The target is a sulfurtransferase from Hahellaceae, or possibly one domain of it.

Target sequence: MARTEFPTDKEGFLRDTRDWSESVAHELARAGSIELDPPRLKLLVAARDYYDQYGQAPLARSFVRHCQQQDPAVSSMTLMQYFPPSSQAGSSIKQICRIAGLPKPPGCL

Starting nanobody binder, numbered sequentially along its chain: QVQLQESGGGLVQAGGSLRLSCAASGSISGVIFATWYRQAPGKQREWVATMTELGILLYASSVEGRFTLSRDNAKNTVYLQMNSLKPEDTAVYYCNLQLKSGRYWGQGTQVTVSS

Modelled complex:
Amino acid sequence: MARTEFPTDKEGFLRDTRDWSESVAHELARAGSIELDPPRLKLLVAARDYYDQYGQAPLARSFVRHCQQQDPAVSSMTLMQYFPPSSQAGSSIKQICRIAGLPKPPGCL
Amino acid sequence: QVQLQESGGGLVQAGGSLRLSCAASGSISGVIFATWYRQAPGKQREWVATMTELGILLYASSVEGRFTLSRDNAKNTVYLQMNSLKPEDTAVYYCNLQLKSGRYWGQGTQVTVSS
């Protein structure tokens, strides 16, 4: 597999969010054993849209509410289905923010 | 630095079609996401569709199967083909391009679907 050419911190967050691209997103996802498909990509697009709109990375409840504006069926279970929580990968929302190239949420490590 | 102009909106009967255009003042070869949003009076902005950098087409469930994204790099233009229009599609439609330099918005084009 190709090595990453973009700097990340120890948790895999981009050090410079301007390094993000769709190819980088796939590499970030594979580092957590996630393969990006259209449903997962929709969640990443929504996360970046949230960040553009509110100026900060989303927390899980706010993100679910944001997604429900277009798809009322989205729930926290939807996030867990696509980005399963684990001790290694962290919460679903942390994984989504990491793979979407967003800064860490305020007050979250 | 990049300016966007939407066009192609108008009044159409339910079941009809429109093609929206988003013409950029500069090259769109560095675009990360090309996105259409819409906003009806008194409602929040709603995501409609995104074309990703690698060409994946993503649609809101409310429009999937009816709307189609495309682009013409030579014309620096992104298109939204809207078929089988419904009154609930009535809104101002906005084009947004995300580049590494930032996000750029058009002024919007009105789409009105009469029953």

All structures and outcomes here are computed rather than measured, so real binding may differ.

## Glutamate 53 to leucine

The binder's Glu53, in CDR2, makes two hydrogen bonds with the target's Glu22, one through each residue's backbone. Is the glutamate 53 to leucine variant predicted to bind worse than the starting design?

Yes, far worse, so the starting sequence remains the working design. Leu53 keeps the bond made by its own backbone but loses the one to the backbone of Glu22. The position probably needs a side chain that can accept a hydrogen bond.

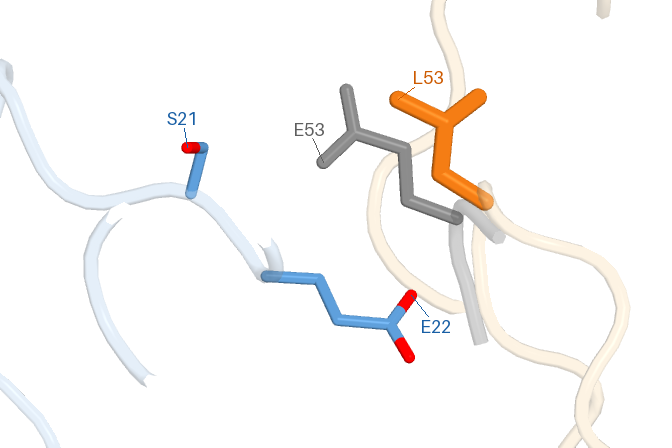
Glutamate 53 to leucine beside Ser21 and Glu22, with the old side chain in gray, the new one in orange and target residues in blue. These views use one predicted model apiece and draw its polar contacts as dashes; only those that persist from model to model count as bonds in the text.

## Phenylalanine 33 to lysine

Phe33, in CDR1, rests against the target's Trp20 and Val45. With phenylalanine 33 to lysine, how does predicted affinity compare with that of the working design?

It falls far short, and the edit is dropped. The variant has no reliable modelled placement on the target. A charged side chain is presumably a poor fit for this hydrophobic patch.

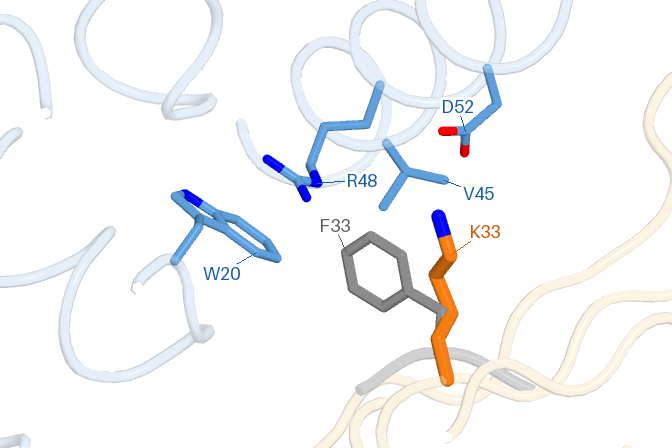
Phenylalanine 33 to lysine, with the target's Trp20, Val45, Arg48 and Asp52.

## Leucine 58 to isoleucine

Leu58, in CDR2, lies against the target's Pro38, Leu41 and Lys42. Does leucine 58 to isoleucine improve predicted recognition of the target?

No, recognition worsens, and leucine stays. Ile58 still meets Pro38 and Lys42 but trades Leu41 for Val45. The two side chains are equally large, so shape is the likely issue: isoleucine branches closer to the backbone.

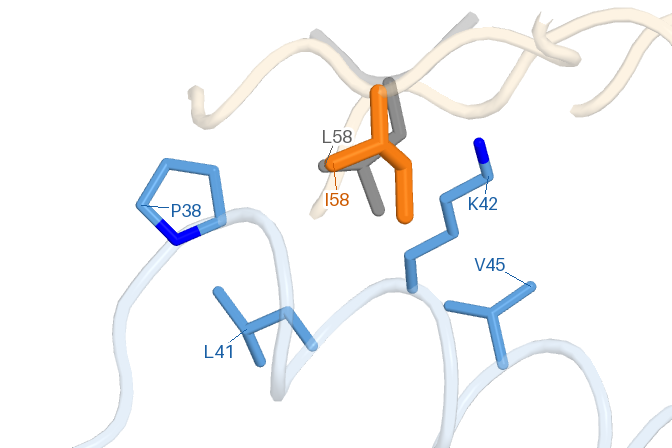
Leucine 58 to isoleucine among the target's Pro38, Leu41, Lys42 and Val45.

## Phenylalanine 33 to leucine, glutamate 53 to aspartate

The binder's Phe33 touches the target's Trp20 and Val45, while its Glu53 hydrogen-bonds to Glu22. Are phenylalanine 33 to leucine and glutamate 53 to aspartate together expected to reinforce the interaction?

Yes, it is likely reinforced, and this variant becomes the working design. Leu33 keeps only the Trp20 contact. Asp53 touches Ser21 and still bonds to the backbone of Glu22, although their negative charges sit close together.

Elsewhere, the binder's Lys100 gains a salt bridge to the target's Asp19, Ile32 reaches Ser21 and Ile56 reaches Glu22, while Leu54 loses its backbone bond to Glu22. The shorter side chains may let the loops settle differently, but neither edit can be credited alone.

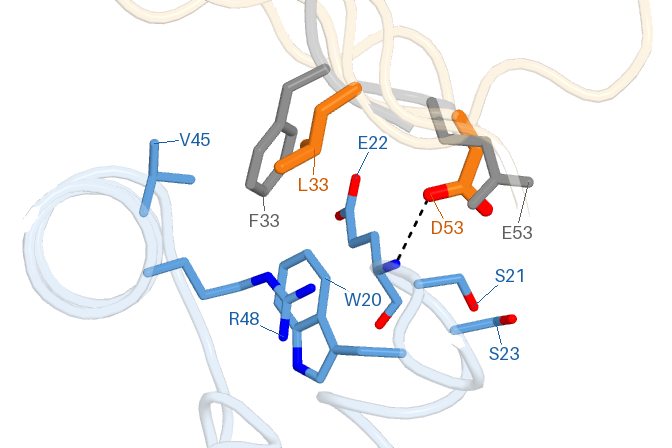
Phenylalanine 33 to leucine and glutamate 53 to aspartate, with the target's Trp20, Ser21, Glu22, Ser23, Val45 and Arg48.

## Arginine 103 to lysine

Arg103, in CDR3, lies against the target's Asp52 and forms a salt bridge with it. Is predicted binding lower or higher after arginine 103 to lysine?

Neither; it is essentially the same, and the working design keeps arginine. Lys103 preserves both the contact and the salt bridge, suggesting that either long, positive side chain can serve here.

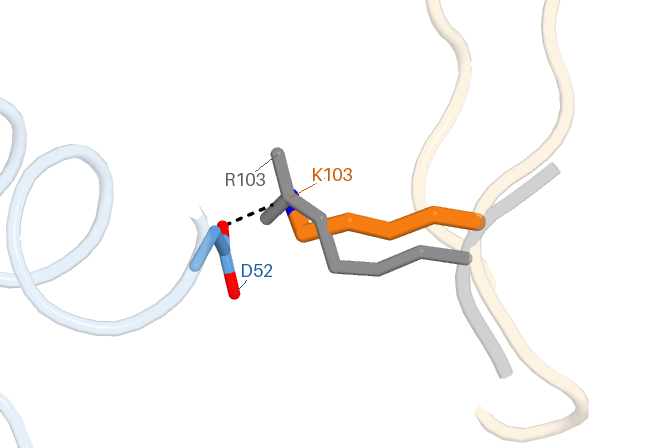
Arginine 103 to lysine opposite the target's Asp52.

## Isoleucine 32 to tyrosine

Ile32, in CDR1, sits against the target's Trp20 and Ser21. Does isoleucine 32 to tyrosine improve the computed affinity?

No, affinity drops, so isoleucine stays. Tyr32 keeps both contacts and adds a hydrogen bond to the target's Arg48. The binder's Trp47 also gains a backbone bond to Gln70, and its Asp53 a contact with Glu22. These gains do not explain the decline, though the larger ring may be awkward to accommodate.

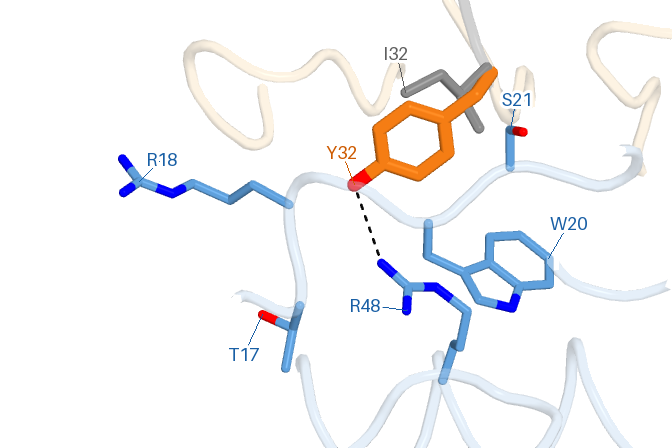
Isoleucine 32 to tyrosine, with the target's Thr17, Arg18, Trp20, Ser21 and Arg48.

## Leucine 33 to isoleucine

The binder's Leu33 leans on the target's Trp20. Is the leucine 33 to isoleucine variant predicted to bind worse than the working design?

Yes, worse, and it is set aside. Ile33 also touches Trp20, so the contacts alone give no reason. Branching next to the backbone may make for a poorer fit against the ring.

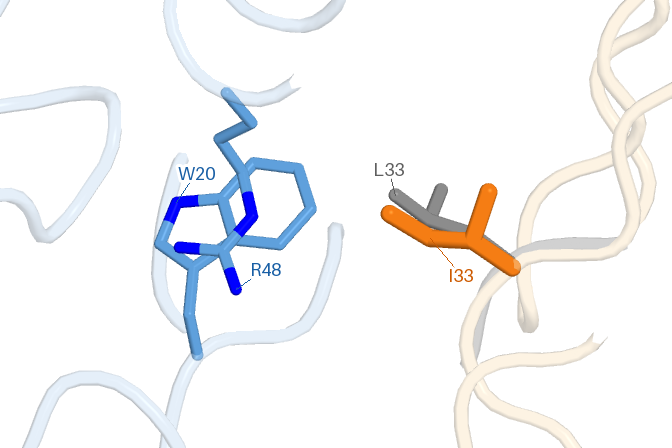
Leucine 33 to isoleucine near the target's Trp20 and Arg48.

## Lysine 100 to aspartate

Lys100, in CDR3, forms a salt bridge with the target's Asp19. How does the lysine 100 to aspartate variant compare with the working design in expected affinity?

It falls short, and lysine is retained. Asp100 makes no lasting contact with the target. Reversing the charge removes the salt bridge and probably adds repulsion from Asp19.

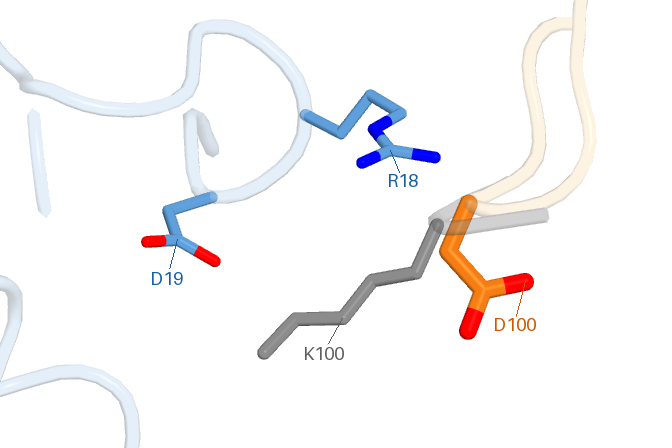
Lysine 100 to aspartate, with the target's Arg18 and Asp19.

## Glutamine 98 to leucine

Gln98, in CDR3, only grazes the target's Arg48. Does glutamine 98 to leucine give better modelled recognition of the target?

Yes, recognition improves, and the edit joins the working design. Leu98 has the same marginal contact with Arg48, so no new interaction accounts for the gain. A hydrophobic side chain might support the loop better or cost less to shield from water.

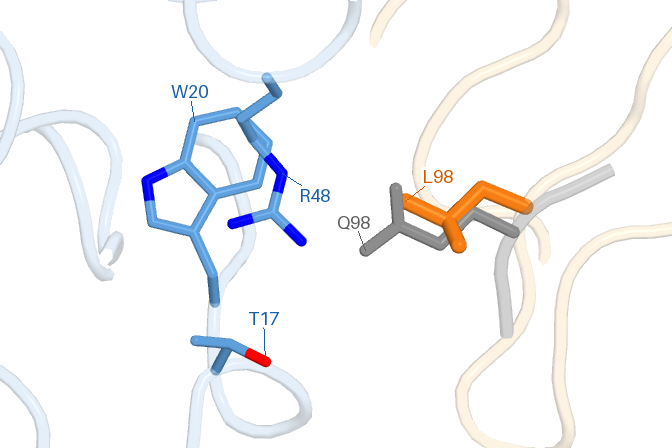
Glutamine 98 to leucine near the target's Thr17, Trp20 and Arg48.

## Arginine 103 to leucine

The binder's Arg103 pairs with the target's Asp52. Is arginine 103 to leucine predicted to reinforce the interaction?

No, it is likely undermined severely, and the edit is discarded. The binder adopts a different pose, in which Leu103 merely brushes the target's Ser33. Since lysine was tolerated here, the positive charge appears to help hold the binder in place.

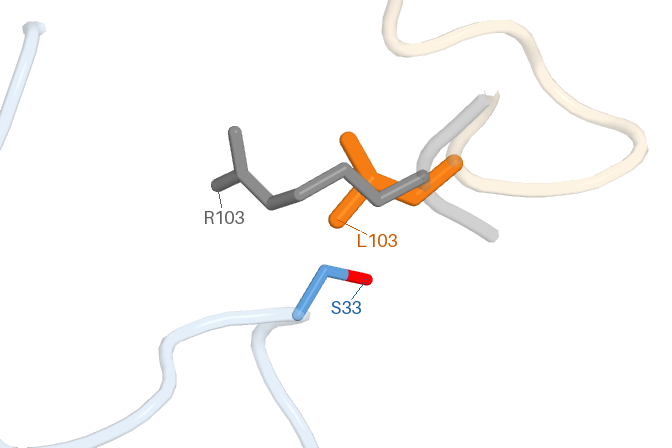
Arginine 103 to leucine near the target's Ser33, with the old binder laid onto the new pose.

## Leucine 54 to glutamine

Leu54, in CDR2, touches the target's Glu22 and Ser23. After leucine 54 to glutamine, is computed binding lower or higher?

Neither; it is about the same, and the working design is unchanged. Gln54 loses Ser23 but stays against Glu22 and makes a backbone hydrogen bond to it. The binder's Asp53 gains a contact with Glu22, and its Ala60 one with Gln70. Position 54 seems not to require a hydrophobic side chain.

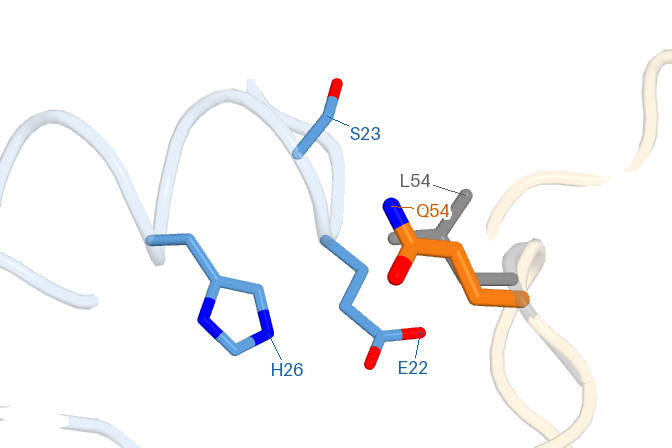
Leucine 54 to glutamine, with the target's Glu22, Ser23 and His26.

## Isoleucine 32 to leucine, leucine 58 to alanine

The binder's Ile32 meets the target's Trp20 and Ser21, and its Leu58 covers Pro38, Leu41 and Lys42. Do isoleucine 32 to leucine and leucine 58 to alanine together improve predicted affinity?

No, affinity drops sharply, and neither edit is kept. The modelled complex is too uncertain for its contacts to be read. Alanine plausibly leaves a gap where Leu58 sat, but the edit at 32 may contribute too.

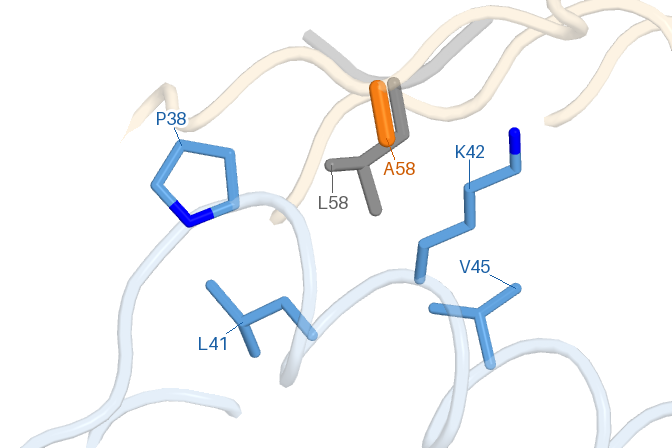
Leucine 58 to alanine, with the target's Pro38, Leu41, Lys42 and Val45.

## Serine 29 to alanine

Ser29, in CDR1, has no persistent contact with the target. Is the serine 29 to alanine variant expected to bind worse than the working design?

No, they are comparable, and serine stays. Ala29 makes no persistent contact either, which probably explains why losing the hydroxyl matters so little.

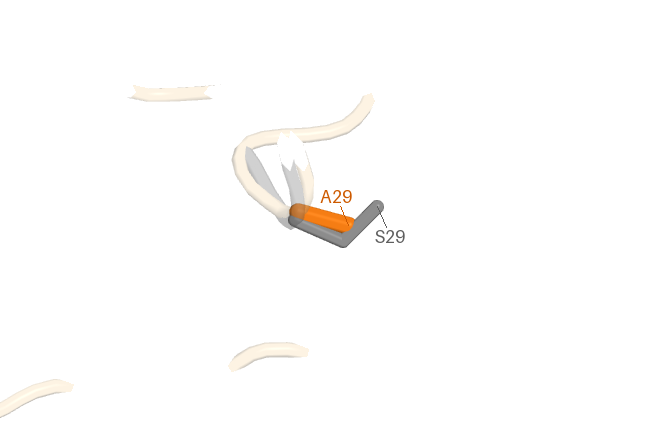
Serine 29 to alanine, with no target residue close enough to be drawn.

## Isoleucine 56 to threonine

Ile56, in CDR2, rests against the target's Leu41. Where does isoleucine 56 to threonine leave predicted affinity relative to the working design?

The variant outperforms it and becomes the new working design. Thr56 gives up Leu41 and hydrogen-bonds to the target's Glu22. In the binder's framework, Arg45 gains a salt bridge to Asp49, and Trp47 exchanges its packing against Gln70 for a backbone bond. The binder's Asp53 gains contact with Ser21, and its charge no longer crowds Glu22.

Threonine keeps isoleucine's branching while adding a hydroxyl, which likely suits the neighboring carboxylate. The adjustments elsewhere may help as well.

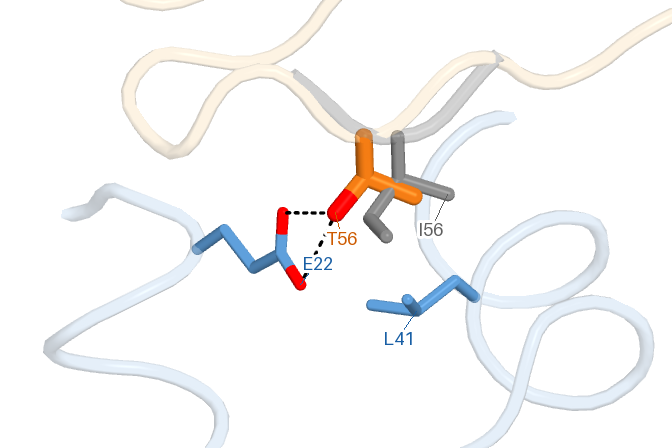
Isoleucine 56 to threonine, with the target's Glu22 and Leu41.

## Threonine 52 to arginine, arginine 103 to asparagine

Thr52, in CDR2, touches and hydrogen-bonds to the target's Glu22, while the binder's Arg103 pairs with Asp52. Do threonine 52 to arginine and arginine 103 to asparagine improve predicted recognition?

No, recognition worsens greatly, and both are dropped. No dependable binding arrangement emerges. Asparagine cannot form the salt bridge, and arginine may be too bulky at 52 despite complementing the charge of Glu22. Their separate effects are unknown.

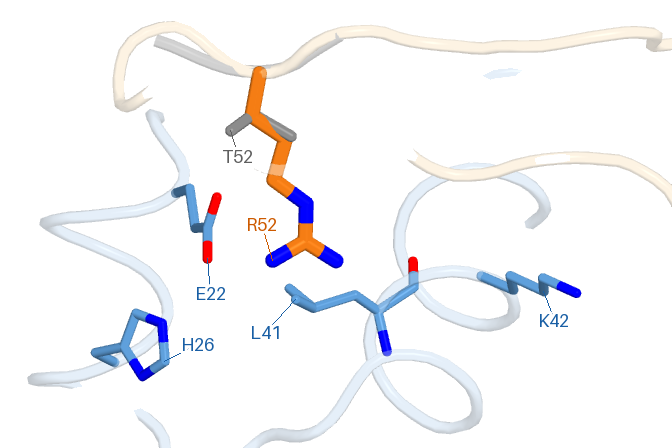
Threonine 52 to arginine near the target's Glu22, His26, Leu41 and Lys42, with the variant laid onto the earlier design's pose.

## Aspartate 53 to glutamate, arginine 103 to lysine

The binder's Asp53 touches the target's Ser21 and Glu22 and bonds to the latter's backbone, while Arg103 bridges to Asp52. Are aspartate 53 to glutamate and arginine 103 to lysine expected to reinforce the interaction?

No, it is likely undermined, so the working design stands. Both new residues keep their predecessors' contacts, but others change. The binder's Arg45 loses its salt bridge to Asp49, and Trp47 reverts from bonding with Gln70 to simply touching it. The binder's Leu54 trades Ser23 for a backbone bond to Glu22, and Thr56 reaches Pro38.

Lysine alone made little difference in an earlier design, which casts suspicion on the longer glutamate without proving it responsible.

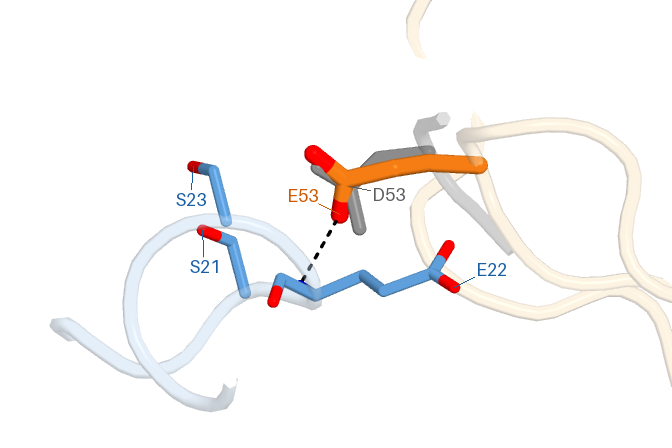
Aspartate 53 to glutamate beside the target's Ser21, Glu22 and Ser23.

## Leucine 33 to valine

The binder's Leu33 sits against the ring of the target's Trp20. Is predicted binding lower or higher after leucine 33 to valine?

Lower, and leucine remains. Val33 still touches Trp20, while the binder's Asp53 gains a hydrogen bond to Ser23 but comes close to the like charge of Glu22. Valine shares isoleucine's early branching and may fit the ring similarly poorly.

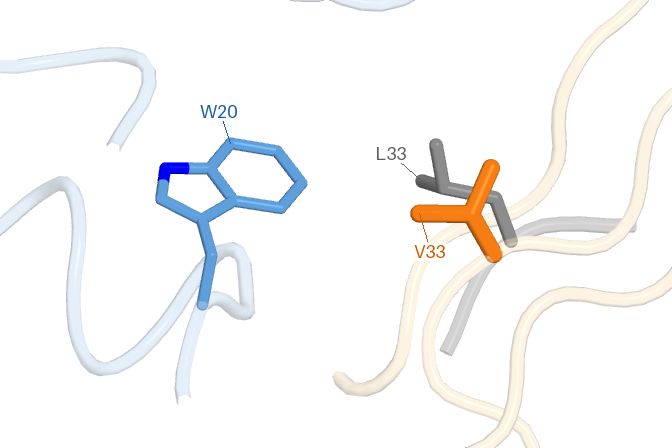
Leucine 33 to valine beside the target's Trp20.

## Leucine 58 to proline

The binder's Leu58 spans the target's Pro38, Leu41 and Lys42. Does leucine 58 to proline improve modelled affinity?

No, affinity drops steeply, and the edit is not kept. The pose shifts, and Pro58 touches only Lys42. The binder's Trp47 loses its backbone bond to Gln70, and Lys100 loses a contact with Arg18. Proline probably lacks the reach to cover this patch and may also distort the backbone.

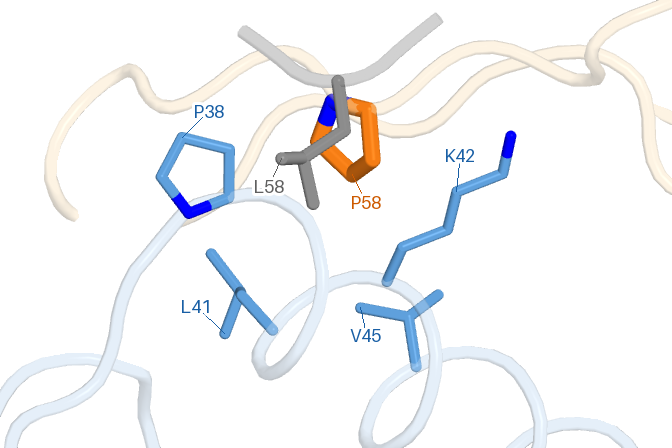
Leucine 58 to proline, with the target's Pro38, Leu41, Lys42 and Val45.

## Leucine 33 to alanine

The target's Trp20 is the packing partner of the binder's Leu33. Is the leucine 33 to alanine variant predicted to bind worse than the working design?

Yes, worse, so leucine is kept. Ala33 makes no stable target contact, and the binder's Tyr37 no longer lies against Asp49. As with valine, the binder's Asp53 bonds to Ser23 and nears the charge of Glu22. A methyl group is probably too short to reach Trp20.

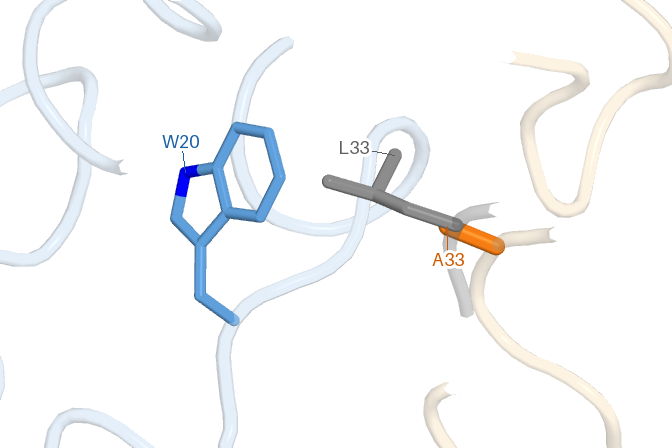
Leucine 33 to alanine near the target's Trp20.

## The resulting design

The best design overall carries phenylalanine 33 to leucine, glutamate 53 to aspartate, isoleucine 56 to threonine and glutamine 98 to leucine. It is predicted to bind far better than the start, with a confidently modelled interface.

Its sequence: QVQLQESGGGLVQAGGSLRLSCAASGSISGVILATWYRQAPGKQREWVATMTDLGTLLYASSVEGRFTLSRDNAKNTVYLQMNSLKPEDTAVYYCNLLLKSGRYWGQGTQVTVSS

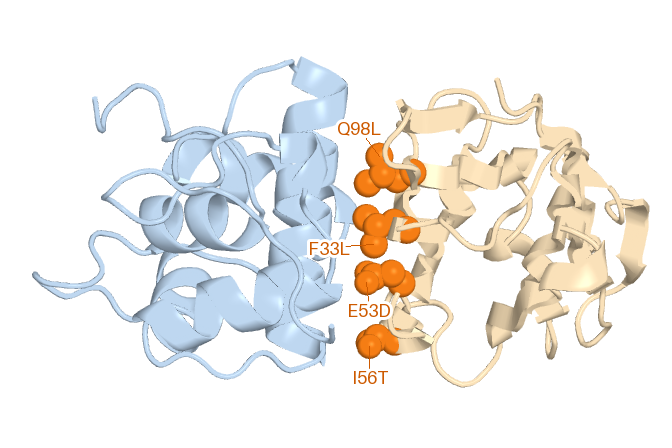
The whole final complex, with the target in pale blue, the binder in pale orange and side chains that differ from the start as orange spheres.

## What the predictions favor

Against the target's Trp20, the predictions favor hydrophobic side chains of moderate size: isoleucine at binder position 32 and leucine at 33. Leucine is also preferred at 58, over the target's Pro38, Leu41 and Lys42, and at 98 for reasons the contacts leave unclear.

Around the target's Glu22, they favor short hydrogen-bonding residues: the binder's Thr52, Asp53 and Thr56, though the evidence for 52 and for aspartate over glutamate comes from paired edits. The target's Asp19 and Asp52 call for positive partners, lysine at 100 and arginine or lysine at 103.

The framework contributes too, although it goes untested. The binder's Tyr37 and Arg45 engage Asp49, Gln44 bonds to Gln69, Glu46 touches Gln70, and Trp47 meets Gln70 and Lys42. In CDR2, the backbone of Tyr59 also bonds to Lys42.

Positions 29 and 54 tolerate the edits tried. The predictions argue against tyrosine at 32, lysine or small or beta-branched residues at 33, leucine at 53, isoleucine or proline at 58, and giving up the positive charge at 100 or 103.